# Reshaping a minibinder for pyridoxine kinase

Our target is a bacterial pyridoxine kinase.

Target sequence: MREKRIVLVNDVTGLSRCSVACQLPIISAMGIETAFVPTAILSINTYHKDFFFDDYTSKMNDYIETYKKMNIDFDGICSGFLGSAKQIEIVKEFFKDFKTKKNFILVDPVMGDHGKLYPTYTQEMQEKMRELMPCATIVTPNLTELCALIDEAYHETSNEQELKRMCEKLSQMGPKMIVVTGISIGHQILNFVYDHGKVEKIYVKRIGEDRSGTGDVISAVIAGSYLKEKNFLEAVKKSTDFASKCIKHSVDIDAHPHMGLCFEPLLKELGD

Starting minibinder: MDFRERVEALLDRAEASDDPEASAEWLIYFALQSFEHGIISAEEMRELLELVEERFGKPGESVRAMIKNARKYVAENE

Every structure and outcome here is computed, and none has been measured in an experiment.

## 1. Asp19→Ser

We begin in a binder loop, where Asp19 forms a salt bridge with the target's Lys86. With serine there, the design is predicted to bind more tightly and becomes the incumbent, the best so far, on which we build.

Ser19 rests against target Thr57 and Ser58. Nearby, binder Asp18 loses its polar contacts, while Ala22, Ser23 and Glu25 pick up target Thr57, Asp55 and Ser84, respectively. The smaller, neutral side chain probably lets this stretch settle more comfortably.

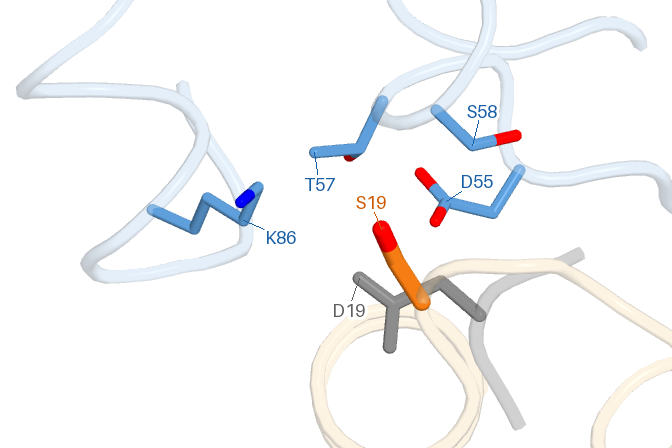
Asp19→Ser, with the old side chain gray, the new one orange, and target Asp55, Thr57, Ser58 and Lys86 blue. Dashes in these pictures mark polar contacts in a single prediction; the text follows the consensus of the predictions, so the two can differ.

## 2. Leu10→Met

In the binder's first helix, Leu10 leans on target Phe53. What does methionine do? Predicted binding is about the same, so we keep leucine.

Met10 touches target Phe51 instead, apparently trading one hydrophobic contact for a comparable one.

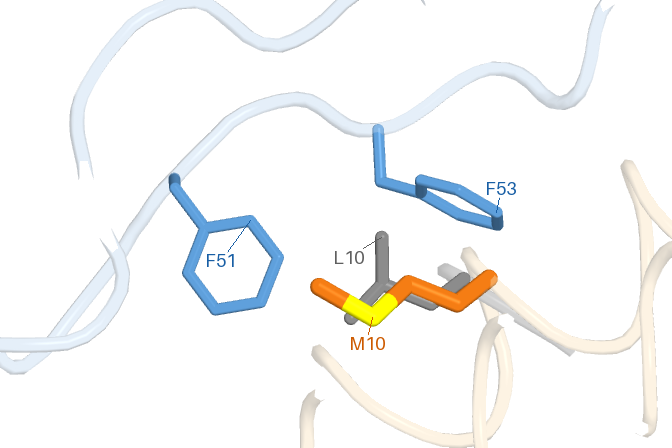
Leu10→Met beside target Phe51 and Phe53.

## 3. Met66→Leu

Now to the binder's fourth helix, where Met66 lies against target Thr120 and Met125. The leucine design is expected to be a far weaker binder, and the incumbent stays.

No reliable bound arrangement emerges, so we have no new contacts to inspect. Perhaps leucine, shorter and branched, cannot follow methionine's path.

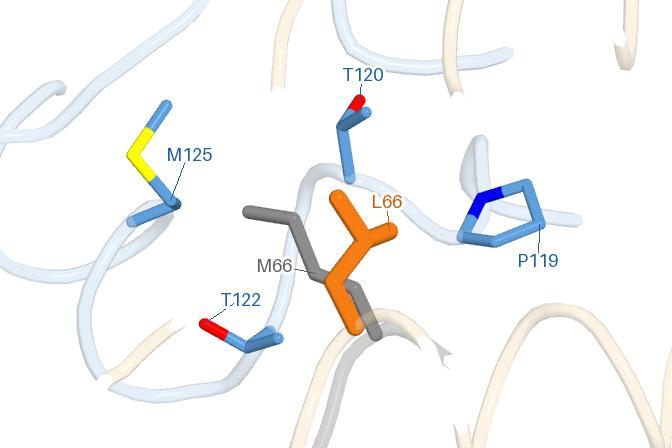
Met66→Leu with target Pro119, Thr120, Thr122 and Met125.

## 4. Met66→Trp

The same methionine, touching target Thr120 and Met125, now becomes tryptophan. This design is predicted to bind much more weakly, and we set it aside.

Again the binder cannot be placed with confidence. A rigid double ring may be too bulky, and hydrophobicity alone seems insufficient here.

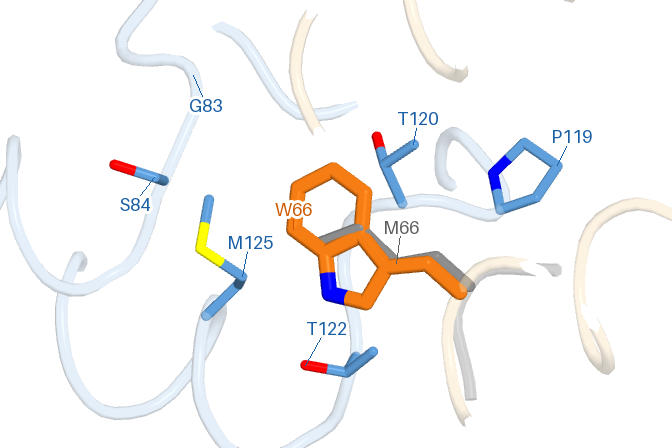
Met66→Trp with target Gly83, Ser84, Pro119, Thr120, Thr122 and Met125.

## 5. Asn69→Lys

One turn along, binder Asn69 sits against target Pro119 and hydrogen-bonds to its backbone. With lysine, we expect a far weaker binder, so asparagine remains.

The modelled complex is too uncertain to interpret. A reasonable guess is that lysine overshoots a backbone group that the short amide reaches neatly.

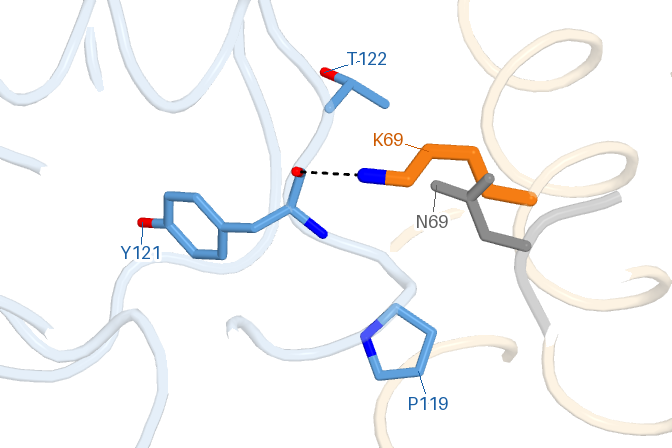
Asn69→Lys near target Pro119, Tyr121 and Thr122.

## 6. Glu25→Gln

In the binder's second helix, Glu25 touches target Ser84. Glutamine keeps the shape and removes the charge. The design is predicted to bind more tightly and takes over as incumbent.

Gln25 holds that contact and adds a hydrogen bond to the backbone of target Ala85. Farther off, binder His37 gains hydrogen bonding to target Thr46. An amide can donate a hydrogen bond where a carboxylate cannot, which may explain the gain.

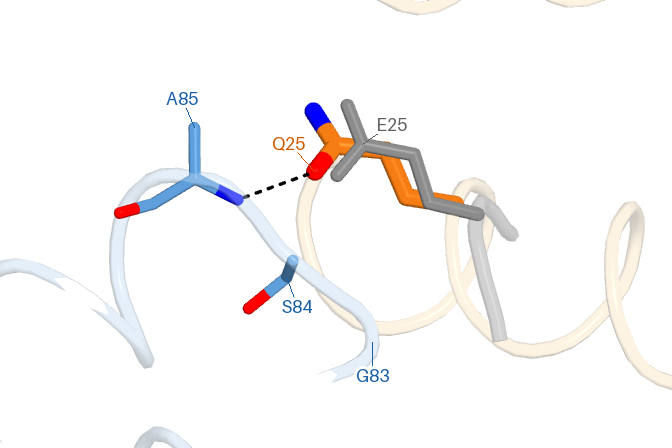
Glu25→Gln alongside target Gly83, Ser84 and Ala85.

## 7. Ser34→Gln

Farther along that helix, Ser34 only grazes target Thr46 and Phe51. Lengthen it to glutamine, and predicted binding is essentially unchanged. The incumbent stands.

Gln34 does hydrogen-bond to the target backbone at Thr46 and His48. But among other shifts, binder Arg6 loses its salt bridge to target Asp50, so gains and losses may cancel.

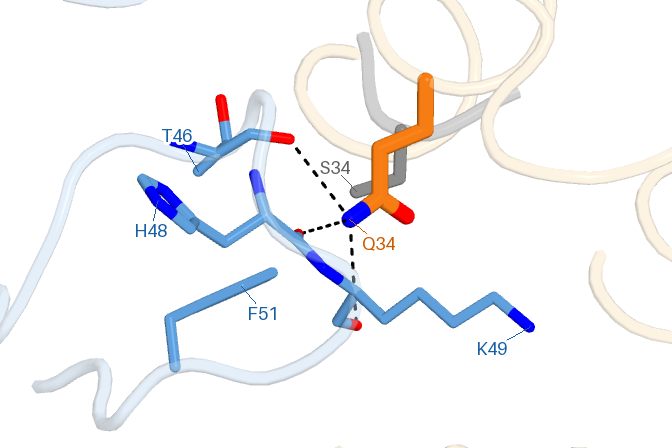
Ser34→Gln with target Thr46, His48, Lys49 and Phe51.

## 8. Leu10→Arg + Tyr29→Phe + Ser34→Gln + Pro59→Tyr

Here four binder mutations arrive together. Leu10 touches target Phe53, Tyr29 lies against target Phe81 and Tyr118, and Ser34 brushes target Thr46 and Phe51. Pro59, in the third helix, has no lasting contact. The combination is expected to be a stronger binder, and all four go forward.

Arg10 makes a salt bridge with target Asp50, as binder Arg6 loses its own, and touches target Phe51. Phe29 keeps its aromatic partners and adds target Thr120. Gln34 again bonds to the backbone of target Thr46 and His48, while Tyr59 finds no steady partner. Arg10 might supply the charge pairing lost in the previous design, but we cannot credit any single mutation.

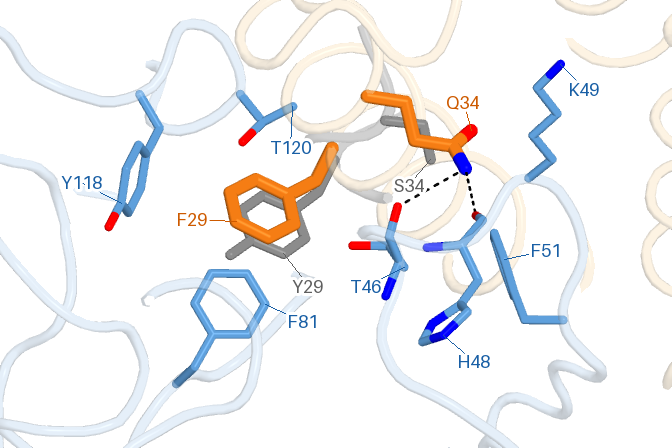
Tyr29→Phe + Ser34→Gln among target Thr46, His48, Lys49, Phe51, Phe81, Tyr118 and Thr120.

## 9. Ala22→Leu

Early in the binder's second helix, Ala22 touches target Thr57. Does a larger side chain matter? Leucine is predicted to bind about equally well, so alanine stays.

Leu22 also reaches target Lys86, but neighbouring contacts slip, including binder Ser19's hydrogen bond to target Asp55. The extra bulk seems only to redistribute contact.

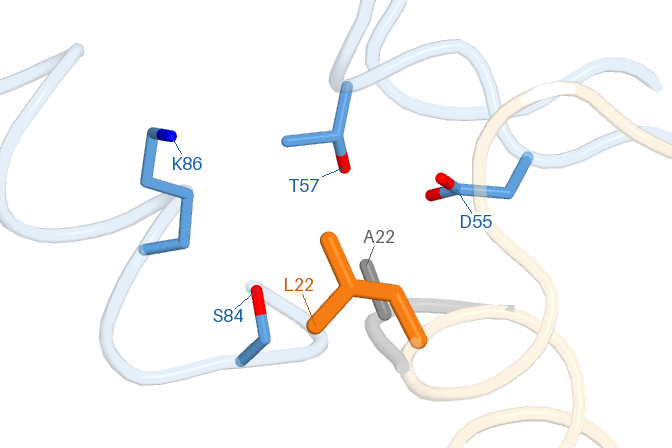
Ala22→Leu near target Asp55, Thr57, Ser84 and Lys86.

## 10. Asn69→Trp

We return to binder Asn69, with its hydrogen bond to the backbone of target Pro119. The tryptophan design is predicted to bind far more weakly and is dropped.

Trp69 still touches that proline, but the hydrogen bond is gone, as are some distant contacts. Taken with the lysine result, this suggests that the position needs a compact partner for the target's backbone.

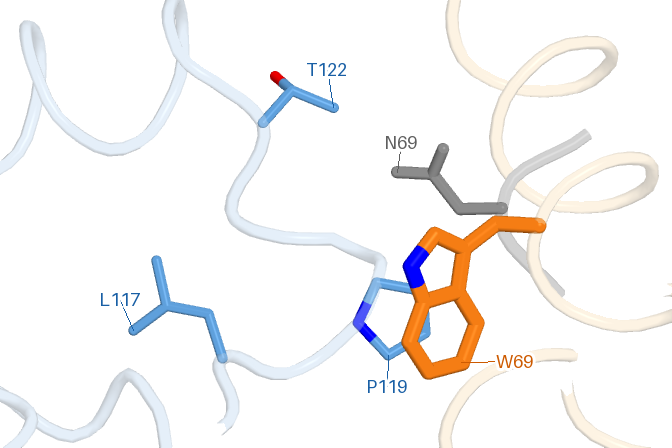
Asn69→Trp beside target Leu117, Pro119 and Thr122.

## 11. Arg10→Lys

Binder Arg10 pairs with target Asp50 and rests on target Phe51. Swapping in lysine leaves the expected affinity about level, and we retain arginine.

Lys10 preserves both interactions and hydrogen-bonds to the backbone of that phenylalanine. Either long, positive side chain appears to serve.

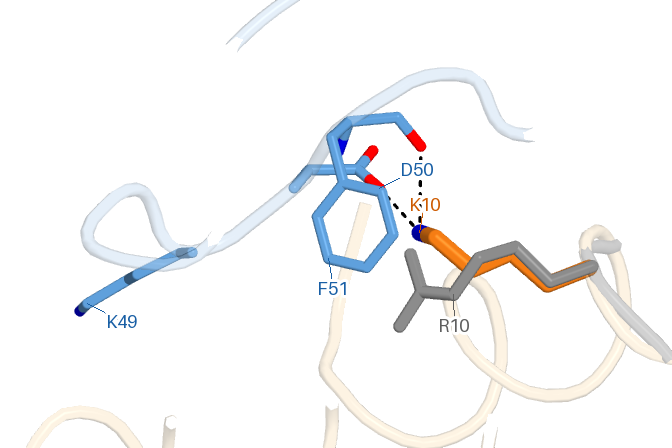
Arg10→Lys with target Lys49, Asp50 and Phe51.

## 12. Met66→Gln

Binder Met66, still against target Thr120 and Met125, now becomes glutamine. This design is predicted to bind more tightly, giving us a new incumbent.

Gln66 gives up target Met125 but stays against Thr120 and hydrogen-bonds to its backbone. Unlike leucine and tryptophan, glutamine resembles methionine in its slender, flexible stem. It probably fits the same space while offering a useful polar tip.

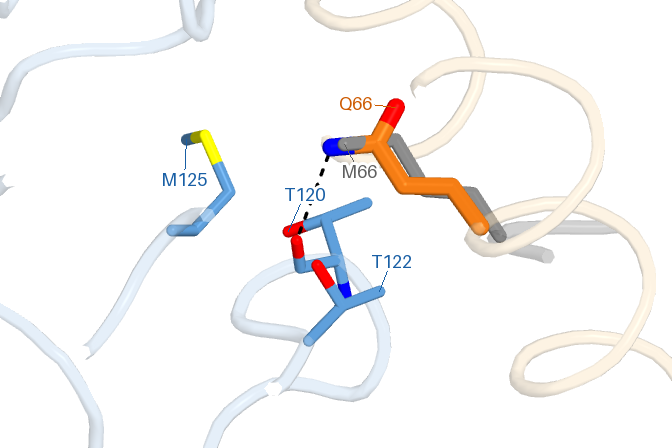
Met66→Gln beside target Thr120, Thr122 and Met125.

## 13. Ser23→Asn

Ser23, in the binder's second helix, makes only glancing contact with target Phe53 and Asp55. With asparagine, the design is expected to be a much weaker binder, so serine stays.

Asn23 presses against target Asp55, while binder Gln25 loses its bond to target Ala85 and binder His37 no longer rests on target Tyr47. The larger residue may nudge the helix out of place, though the contacts hardly explain so large a drop.

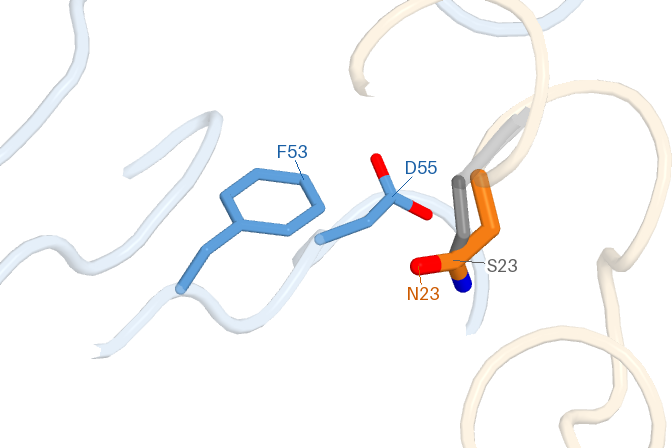
Ser23→Asn next to target Phe53 and Asp55.

## 14. Ala22→Leu + Leu32→Phe + Gln66→Asn + Tyr73→Lys

This combination spans the binder's second and fourth helices. Ala22 touches target Thr57, Leu32 and Tyr73 both lie against target Pro119, and Gln66 bonds to the backbone of target Thr120. The design is predicted to bind more weakly, and none of it carries forward.

Leu22 again reaches target Lys86. Phe32 and Lys73 both touch the proline, and Lys73 bonds to the backbone of target Leu117. Asn66 moves its hydrogen bond to the backbone of target Pro119, while binder Arg10 and Ser19 lose hydrogen bonds. Shortening residue 66 or removing the tyrosine ring could be costly, but we cannot separate the effects.

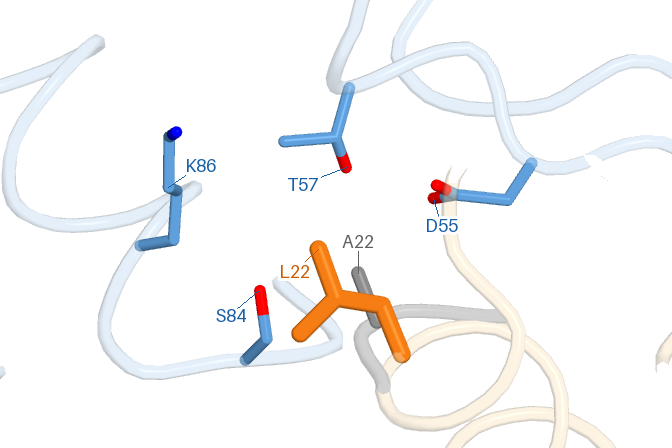
Ala22→Leu with target Asp55, Thr57, Ser84 and Lys86.

## 15. Glu36→Arg

Late in the binder's second helix, Glu36 has no persistent target partner. Reverse its charge with arginine, and predicted binding hardly moves. The incumbent holds.

Arg36 forms a salt bridge with target Asp113, but binder Gln33 loses its hydrogen bond to target Thr46. One may simply offset the other.

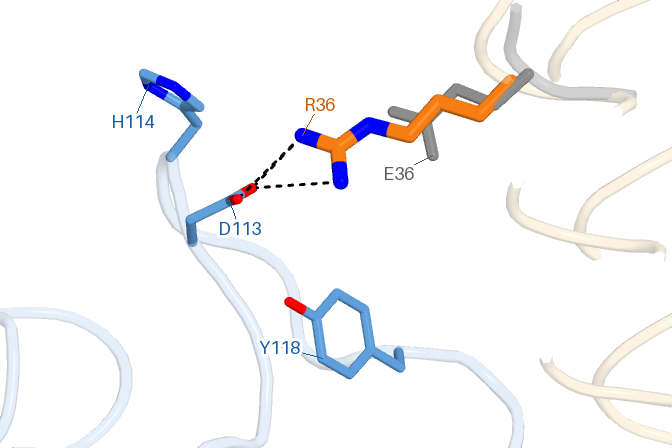
Glu36→Arg near target Asp113, His114 and Tyr118.

## 16. Asp18→Glu

Back in the binder loop, Asp18 just brushes target Ser58. The glutamate design is expected to bind about as tightly, so we keep aspartate.

Glu18 makes the same faint contact, which probably explains the indifference, although binder Ser23 gains a hydrogen bond to target Asp55.

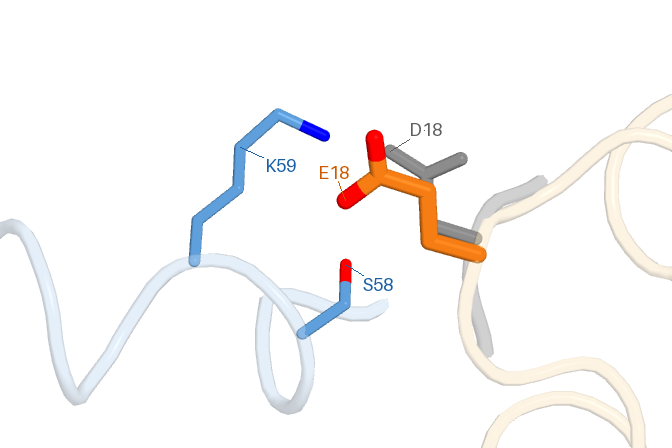
Asp18→Glu beside target Ser58 and Lys59.

## What this target wants

The best overall is design 12, predicted to bind far more tightly than our starting point. It carries Leu10→Arg + Asp19→Ser + Glu25→Gln + Tyr29→Phe + Ser34→Gln + Pro59→Tyr + Met66→Gln, and its interface is modelled with confidence.

Final sequence: MDFRERVEARLDRAEASDSPEASAQWLIFFALQQFEHGIISAEEMRELLELVEERFGKYGESVRAQIKNARKYVAENE

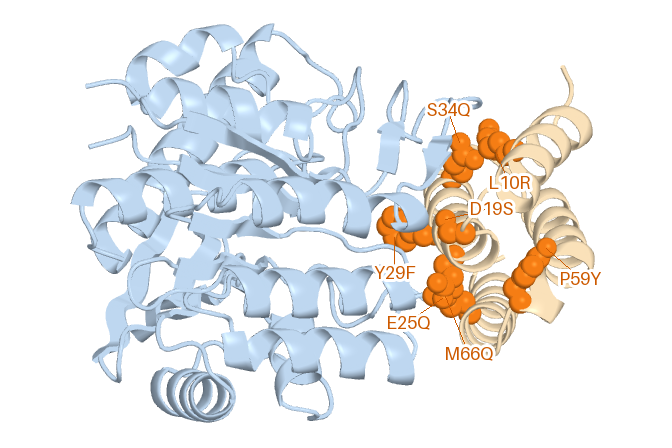
The whole final complex, with the target pale blue, the binder pale orange and side chains that differ from the start as orange spheres.

So what do the predictions favor? At the centre is an aromatic face on the binder's second helix. Trp26 nestles among target residues including Phe53 and Phe81, and hydrogen-bonds to target Asp55 and Gln87. Phe29 meets target Phe81 and Tyr118, while Phe30 covers target Leu42, Thr46, Phe51 and Phe53. Trp26 and Phe30 are never mutated here, so we infer their importance from contacts alone.

Around that core, the predictions favor amides that reach the target's backbone: Gln25 to target Ala85, Gln66 to target Thr120, and Asn69 to target Pro119. Binder Gln34 fits the pattern, though it brings no predicted gain alone. They also favor a small, neutral serine at binder position 19, and accept arginine or lysine at position 10, facing target Asp50.

They argue against enlarging binder Ser23 to asparagine, putting leucine or tryptophan at 66, or replacing Asn69 with something long or bulky. And as binder positions 22 and 36 suggest, a new contact may add nothing to predicted affinity when others are lost along the way.